Side-chain swaps in a minibinder against arsenate reductase BH3485

The starting design is an 80-residue helical minibinder that sits against arsenate reductase BH3485, from Synechococcales, mainly through its second helix and the stretches leading into helices 2 and 4. All structures and binding effects described here are computed, not measured.

Target sequence: MAPPIKVYSYSRCSTCRKALAWLDANNLAYEVVDITIAPPSKEVLSLAFERLVRRQLLFNTSGQSYRALGAQVVKAMSDDDALTALAADGRLIKRPFVALPSGDFLVGFKPEDWNQALLG

Starting design: QYYKYFKSLKEVRENFIKFFQDEEDYLDYVRYVKEELGVSEEELLKYWAQFYAENKELVESGLALAQDFYEFVKEKELNR

This is the structural model for those sequences.
């Protein structure tokens, strides 16, 4: 059976709150998981990685976890090491991270992209 | 000048905050830059207006890094 829309978010994340409000306004059912407690698995992240134009889009590049690693270090990681790091630290993952019933993903909240993916 | 896309520092701040995932990341970054470079939040917002004007497409596409902005600020401070 197709899973519900699964939103990995963080309650203090303003972008996440905007995304949830958008889902509510469009009467879309979803479940929420705290990304800092139960981040997406490495397997789930790997699938998202294959769908994205650039792996950088999976990273919260403005956050403290990313700054602690440094952009040069992250850019030099193998894909496997990058996925390991993301799975190990939910604060490193760009929020919201959304798994769709279709098997596709949305990362970050851009209303135009969400309109196209979910309402289009 | 550095307000090409903004009418006030309030608008700059609203835009700059969107660069971060949450208030915690924003406040941590502002503190980090102040500690490292001695740049106040107000000064940082003026630099953001300039950085945004020069890098609008990268910022809006999500490809600009906070580290890129940090290096921008650092360079401006060295040439002050």
């Amino acid at each position: 059976m197709a899973p519900p829309i699964k939103v990995y978010s963080y309650s203090r994340c303003s972008t996440c709150r905007k995304a949830l409000a958008w889902l509510d306004a469009n009467n879309l059912a979803y479940e929420v998981v705290d990304i800092t407690i139960a981040p997406p698995s490495k397997e789930v992240l790997s699938l998202a990685f294959e769908r994205l134009v650039r792996r950088q889009l999976l990273f919260n590049t403005s956050g403290q976890s990313y700054r602690a690693l440094g952009a040069q270090v992250v850019k030099a990681m193998s894909d496997d090491d990058a996925l390991t790091a993301l799975a190990a630290d939910g604060r490193l993952i760009k929020r919201p991270f959304v798994a769709l019933p279709s098997g596709d993903f949305l990362v970050g909240f851009k209303p135009e992209d969400w309109n196209q993916a979910l309402l289009g | 000048q550095y307000y090409k896309y903004f009418k006030s520092l309030k608008e700059v701040r609203e835009n700059f905050i969107k660069f971060f995932q949450d208030e915690e990341d924003y406040l941590d970054y502002v503190r980090y830059v102040k500690e490292e470079l001695g740049v106040s939040e107000e000064e940082l917002l003026k630099y953001w207006a300039q950085f945004y004007a020069e890098n609008k497409e990268l910022v809006e596409s999500g490809l600009a890094l906070a580290q890129d902005f940090y290096e921008f600020v650092k360079e401006k401070e060295l040439n002050r």

The binder's acidic side chains face target arginines: Asp22 and Asp25 pair with Arg95, Glu24 with Arg12 and Arg91, and Asp28 with Arg67. Binder Phe19, Phe20 and Ala66 gather around target Ser62, while binder Leu63, Leu65 and Gln67 lie against target Arg54, Gln56, Thr61 and Ala71. Each variant is made from, and compared with, the working design, meaning the best one so far.

1. The first variant combines E23T, L65R and A66M. Binder Glu23 has no stable partner, Leu65 rests against target Gln56 and Thr61, and binder Ala66 meets target Ser62. The predicted result is a regression from the working design. No reliable pose emerges. Arginine may be unwelcome near target Lys75, but the swaps cannot be judged separately.

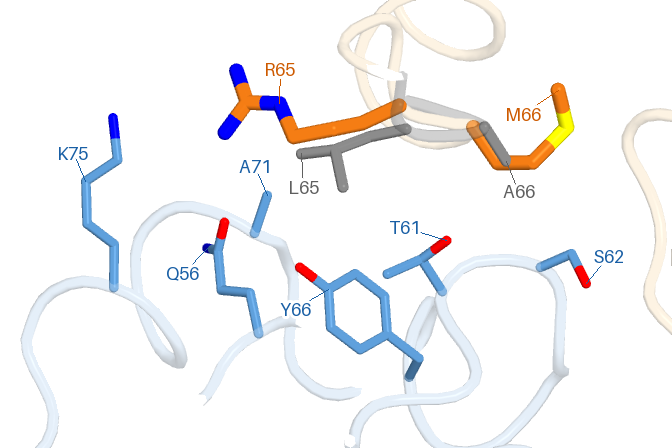
L65R and A66M near target Gln56, Thr61, Ser62 and Lys75, with old side chains gray, new ones orange and target residues blue. Dashes in these pictures mark polar contacts in a single prediction; the description keeps to bonds found in a majority of the models.

2. F16L, Y32F and Q67S come together. Binder Phe16 makes no lasting contact, Tyr32 leans on target Arg67, and binder Gln67 touches target Ala71 and hydrogen-bonds to its backbone. The swaps reduce predicted affinity for the target. The binder's placement becomes uncertain, perhaps because serine reaches less far or because Phe16 supports the binder's own fold.

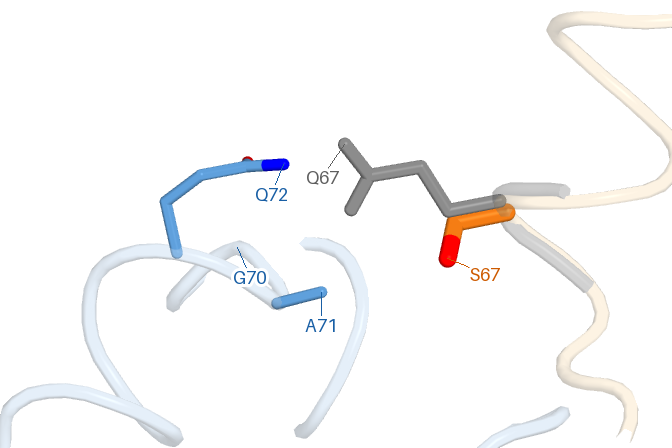
Q67S, overlaid on the earlier design's pose, near target Gly70, Ala71 and Gln72.

3. This variant carries F20M, E23N and L65I. In the binder's loops, Phe20 lies against target Ser62 and Leu65 against target Gln56 and Thr61; binder Glu23 has no regular partner. As far as modelled binding goes, the set is detrimental. Its contacts cannot be assigned with confidence. Both loop swaps stay hydrophobic, so shape may matter here.

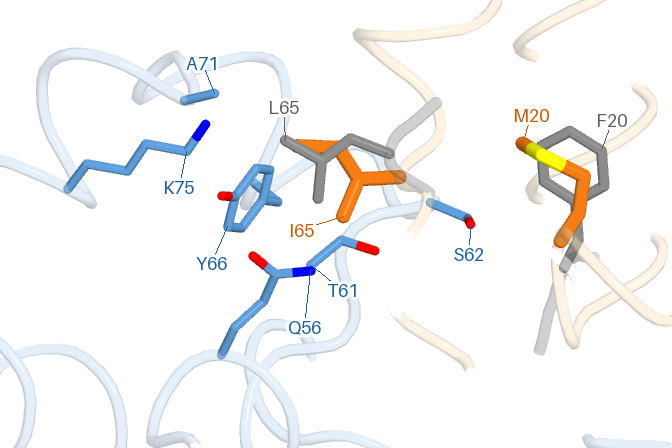
L65I and F20M, overlaid on the earlier design's pose, near target Gln56, Thr61 and Ser62.

4. Y32W enlarges the ring in binder helix 2 that lies against target Arg67. The prediction is essentially no change from the working design, and the swap is not kept. Tryptophan meets the same arginine, and binder Tyr29 gains contact with target Ser62, but binder Asp28 loses its salt bridge to target Arg67. Gain and loss may roughly cancel.

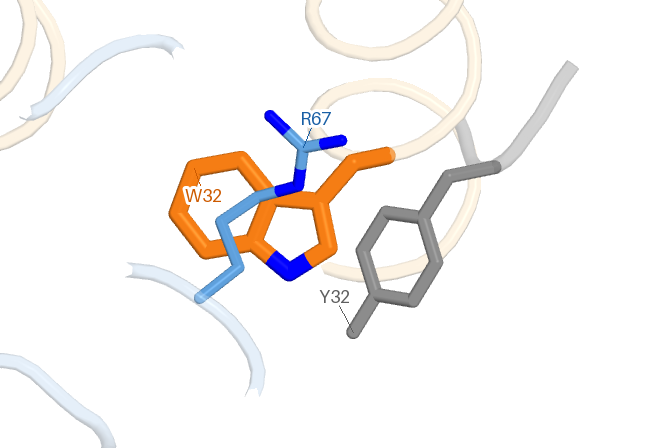
Y32W beside target Arg67.

5. L63E puts an acid in the binder loop where leucine touches target Arg54 and makes a backbone hydrogen bond to target Gln56. The swap reduces predicted affinity. Glutamate beside arginine looks attractive on paper, but the model gives no dependable pose, so contacts cannot explain the result.

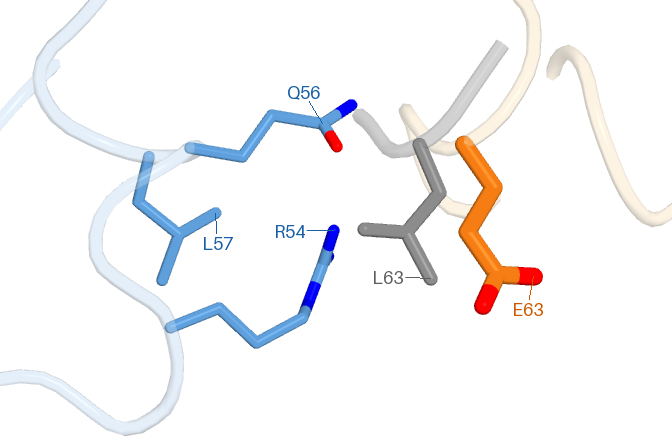
L63E near target Arg54, Gln56 and Leu57.

6. Q21M replaces a binder loop glutamine that nestles against target Asn60 and Arg95 and hydrogen-bonds to the latter's backbone. For computed binding, Q21M is detrimental. The pose is left unresolved. Methionine is similar in size but has no amide, so losing that hydrogen bond is a plausible cause.

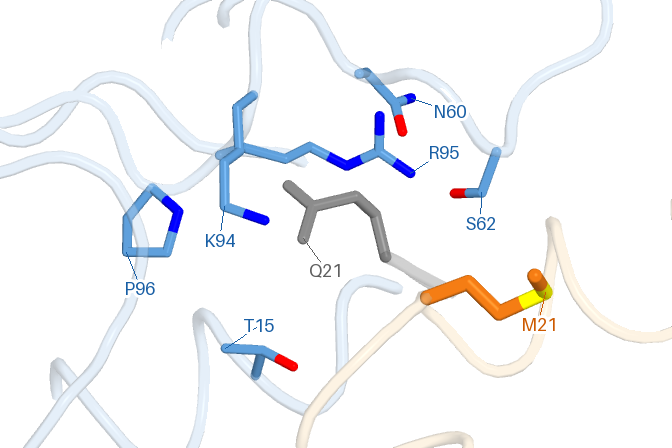
Q21M among target Thr15, Asn60, Lys94 and Arg95.

7. E23D, L65Y and A66L shorten the binder's unengaged Glu23 and add bulk where its Leu65 meets target Gln56 and Thr61 and its Ala66 meets target Ser62. The variant is a predicted regression from the working design. It has no convincing placement, possibly because the larger neighbours crowd the target loop.

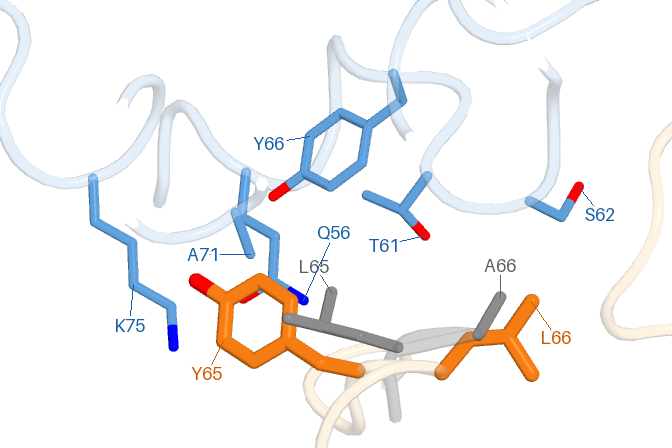
L65Y and A66L near target Gln56, Thr61, Ser62 and Tyr66.

8. E23D, Y29F and E60D are conservative swaps. Binder Glu23 has no settled contact, while binder Tyr29 and Glu60 only graze target Arg67 and Lys110, respectively. Together the swaps are about neutral for predicted affinity and are not carried forward. Binder Phe29 brushes target Ser62 and Arg67, and neither aspartate finds a lasting partner, consistent with a little-changed interface.

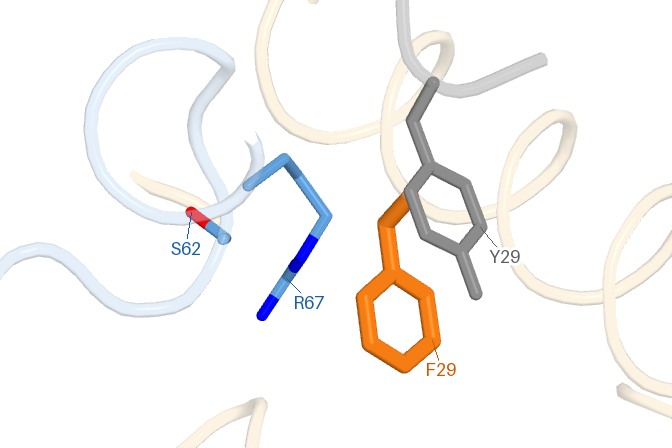
Y29F near target Ser62 and Arg67.

9. A64N places a larger, polar side chain in the binder loop where alanine just reaches target Thr61. As far as predicted binding goes, A64N is detrimental. No clear binding mode remains. Asparagine might crowd the site or alter the loop's shape, though the faint original contact explains little.

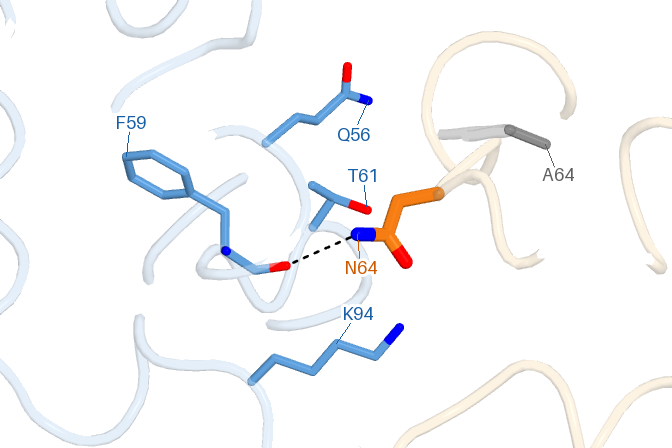
A64N near target Gln56, Phe59, Thr61 and Lys94.

10. F19M joins Y32W and L63E. The backbone of binder Phe19, in helix 1, hydrogen-bonds to target Ser62; binder Tyr32 meets target Arg67, and binder Leu63 meets target Arg54 and Gln56. The combination is a predicted improvement and becomes the working design. Binder Met19 and Trp32 preserve the old contacts, Glu63 has no steady partner, and Leu65 loses touch with target Gln56. These contacts do not explain the gain. Since Y32W alone is neutral and L63E alone unfavorable, either F19M or an interplay among the swaps may be responsible.

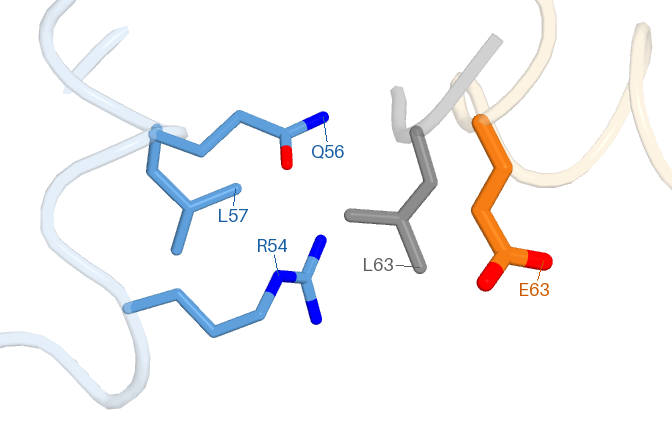
L63E beside target Arg54, Gln56 and Leu57.

11. E24M removes an acid in binder helix 2 that hydrogen-bonds to target Tyr10 and forms salt bridges with target Arg12 and Arg91. The swap sharply reduces predicted affinity. The binder can no longer be placed reliably. Methionine cannot replace those charge pairs, which suggests that the carboxylate anchors this end of the helix.

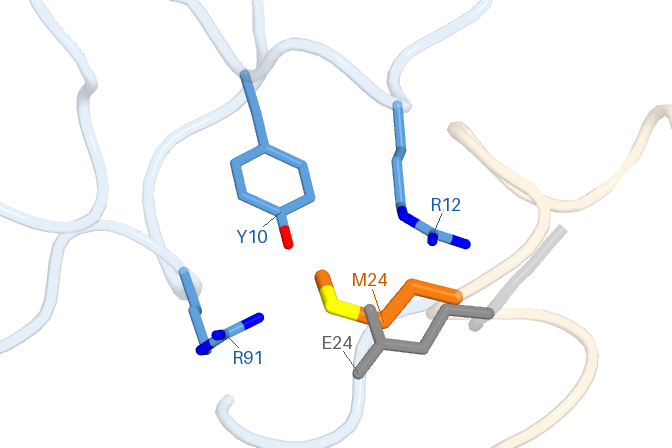
E24M near target Tyr10, Arg12 and Arg91.

12. This variant combines F16L, Y29F and L65E. Binder Phe16 has no persistent contact, Tyr29 skims target Arg67, and binder Leu65 rests on target Thr61. For modelled binding, the combination is strongly detrimental. Without a trustworthy pose the cause stays open. F16L also appears in variant 2, so disturbed packing within the binder is one possibility.

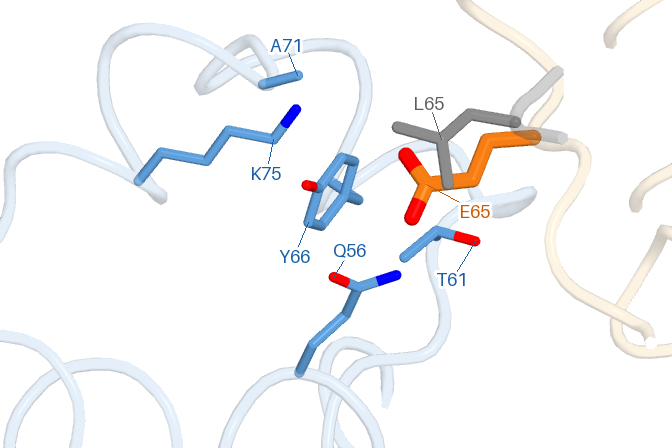
L65E, overlaid on the earlier design's pose, near target Gln56, Thr61, Tyr66 and Lys75.

13. L65E, A66M and Q67A rework the entry to binder helix 4, where Leu65 touches target Thr61, Ala66 touches target Ser62, and Gln67 hydrogen-bonds to the backbone of target Ala71. The prediction is an improvement on the working design, and all three swaps are kept. Binder Glu65 hydrogen-bonds to target Gln56 and Tyr66, lies against target Thr61 and Tyr66, and forms a salt bridge with target Lys75. Binder Met66 stays on target Ser62, binder Ala67 only grazes target Ala71, and binder Glu24 loses its hydrogen bond to target Tyr10. The new polar network plausibly outweighs the losses, although no swap is isolated, and L65E and A66M each appear in an earlier, unfavorable variant.

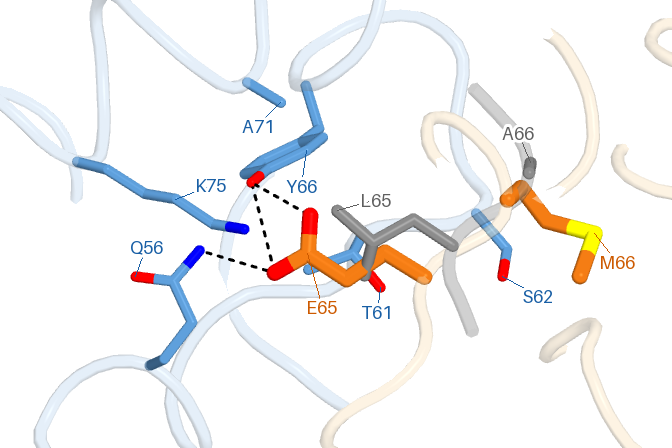
L65E and A66M near target Gln56, Thr61, Ser62, Tyr66 and Lys75.

14. D22S, E63D and E65Y alter three acids in the binder's loops. Asp22 pairs with target Arg95, Glu63 brushes target Arg54, and Glu65 engages target Gln56, Thr61, Tyr66 and Lys75. The swaps greatly reduce expected affinity. The pose becomes doubtful, likely because neither serine nor tyrosine can sustain a salt bridge to this basic surface.

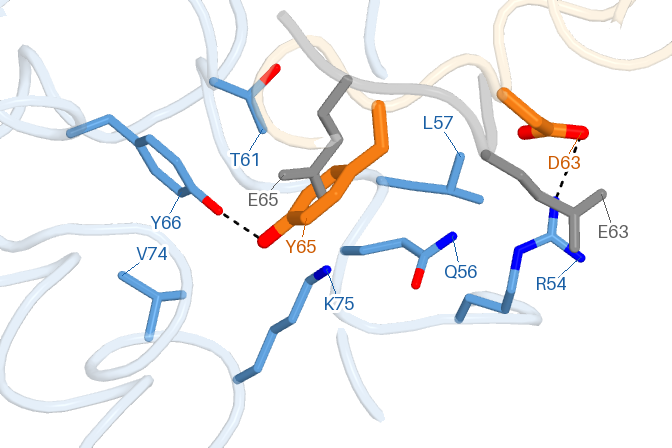
E65Y and E63D near target Arg54, Gln56, Tyr66 and Lys75.

15. M19Q, E65Y and M66V change binder Glu65, the partner of target Lys75 and its polar neighbours, along with the binder's Met19 and Met66, which meet target Ser62 through a backbone hydrogen bond and packing, respectively. As far as computed binding goes, the set is highly detrimental. No firm pose results. E65Y is shared with the previous variant, pointing to the lost carboxylate, though valine may also suit the helix poorly.

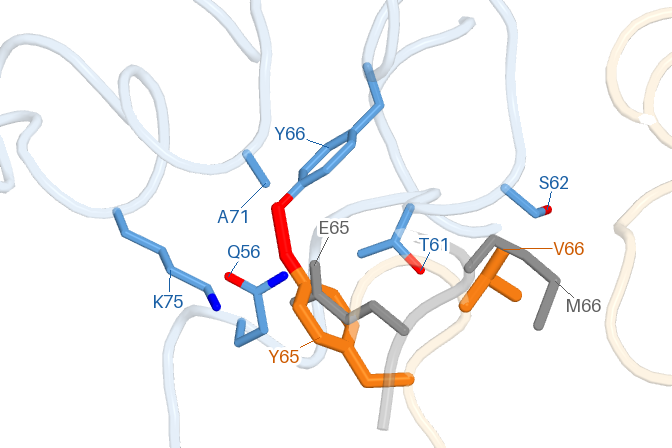
E65Y and M66V near target Thr61, Ser62, Tyr66 and Lys75.

16. Y29F, now alone, removes the hydroxyl from a ring in binder helix 2 that only skims target Arg67. It is a predicted improvement and enters the working design. Phenylalanine touches that arginine just as lightly, so contacts do not account for the gain. The ring may settle better within the binder, an effect that other swaps or the different backgrounds could mask in variants 8 and 12.

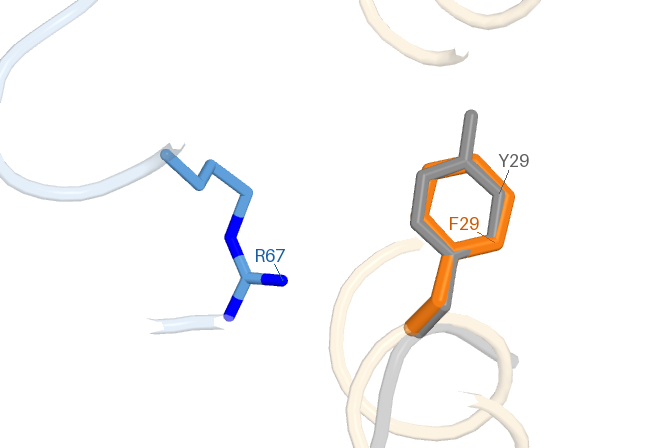
Y29F beside target Arg67.

17. F29E exchanges that binder ring, in glancing contact with target Arg67, for an acid. The swap greatly reduces predicted affinity. Binder Glu29 lies against the arginine and forms a salt bridge with it, and binder Asp22 gains contact with target Cys13. However, binder Asp28 loses its own bridge to target Arg67, and binder Asp25 and Glu65 lose packing against target Gly63 and Tyr66, respectively. The new acid seems to compete for an arginine already paired, and the missing ring may leave the helix less well supported.

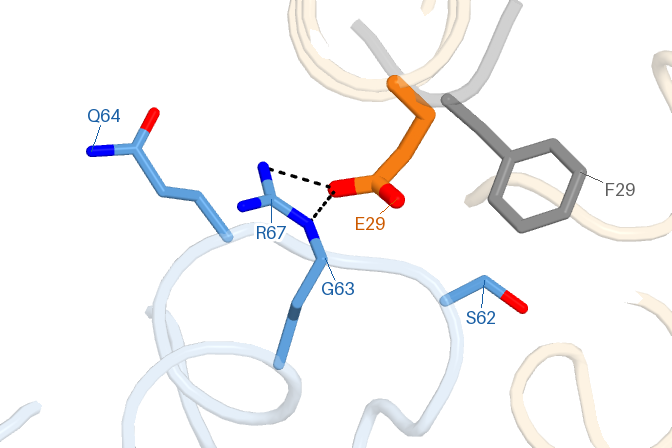
F29E near target Ser62, Gly63, Gln64 and Arg67.

18. Q21Y, E24M and A67R come together. Binder Gln21 hydrogen-bonds to the backbones of target Ser14 and Arg95 and rests against the latter, binder Glu24 pairs with target Arg12, and binder Ala67 grazes target Ala71. For predicted binding, the trio is strongly detrimental. Its placement is uncertain. E24M could be enough to explain this, given variant 11, and losing the Gln21 amide may add to the cost.

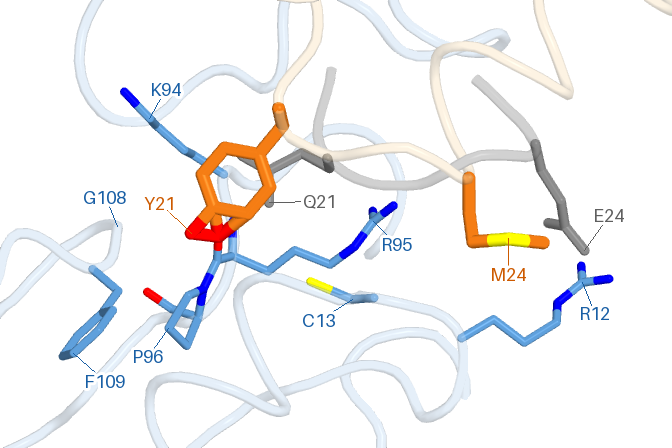
Q21Y and E24M near target Arg12, Cys13, Lys94 and Arg95.

The best design overall is variant 16, which carries F19M, Y29F, Y32W, L63E, L65E, A66M and Q67A. It is predicted to bind far better than the starting design, and its interface is modelled with confidence.

Final design: QYYKYFKSLKEVRENFIKMFQDEEDYLDFVRWVKEELGVSEEELLKYWAQFYAENKELVESGEAEMADFYEFVKEKELNR

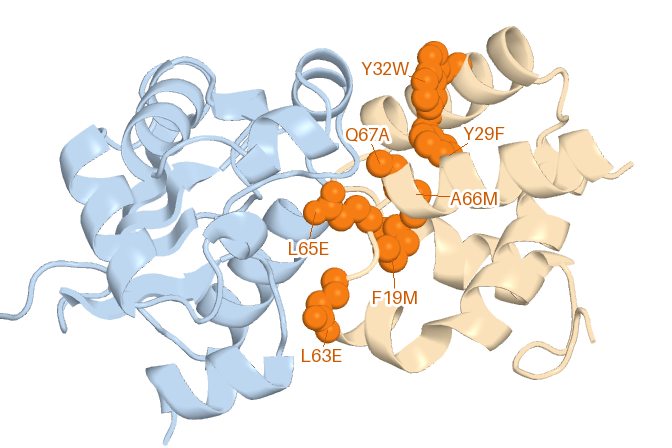
The whole final complex, with the target pale blue, the binder pale orange and side chains that differ from the start as orange spheres.

The predictions favor a binder that meets this target's basic surface with well-placed acids: Asp22 and Asp25 for target Arg95, Glu24 for target Arg12, Asp28 for target Arg67, and Glu65 for target Lys75, Gln56 and Tyr66. Of these, only Glu24 is tested by a single swap. The predictions also favor an amide at binder position 21, where glutamine reaches the backbone of target Arg95.

Around these polar contacts, the favored design sets binder Phe20 and Met66 against target Ser62 and binder Trp32 against target Arg67, though tyrosine does about as well there in the starting design. The backbones of binder Met19 and Ser61 hydrogen-bond to target Ser62 and Arg54, respectively. At binder position 29, phenylalanine is preferred despite its scant contact with the target.

The binder changes to avoid, by these predictions, are methionine at 21 or 24, asparagine at 64 and glutamate at 29. Leucine at 16 and arginine or tyrosine at 65 are also suspect, though seen only alongside other swaps. Negative charge alone is not enough: an added acid appears most useful where it finds a free basic partner and hydrogen bonds without displacing an existing pair.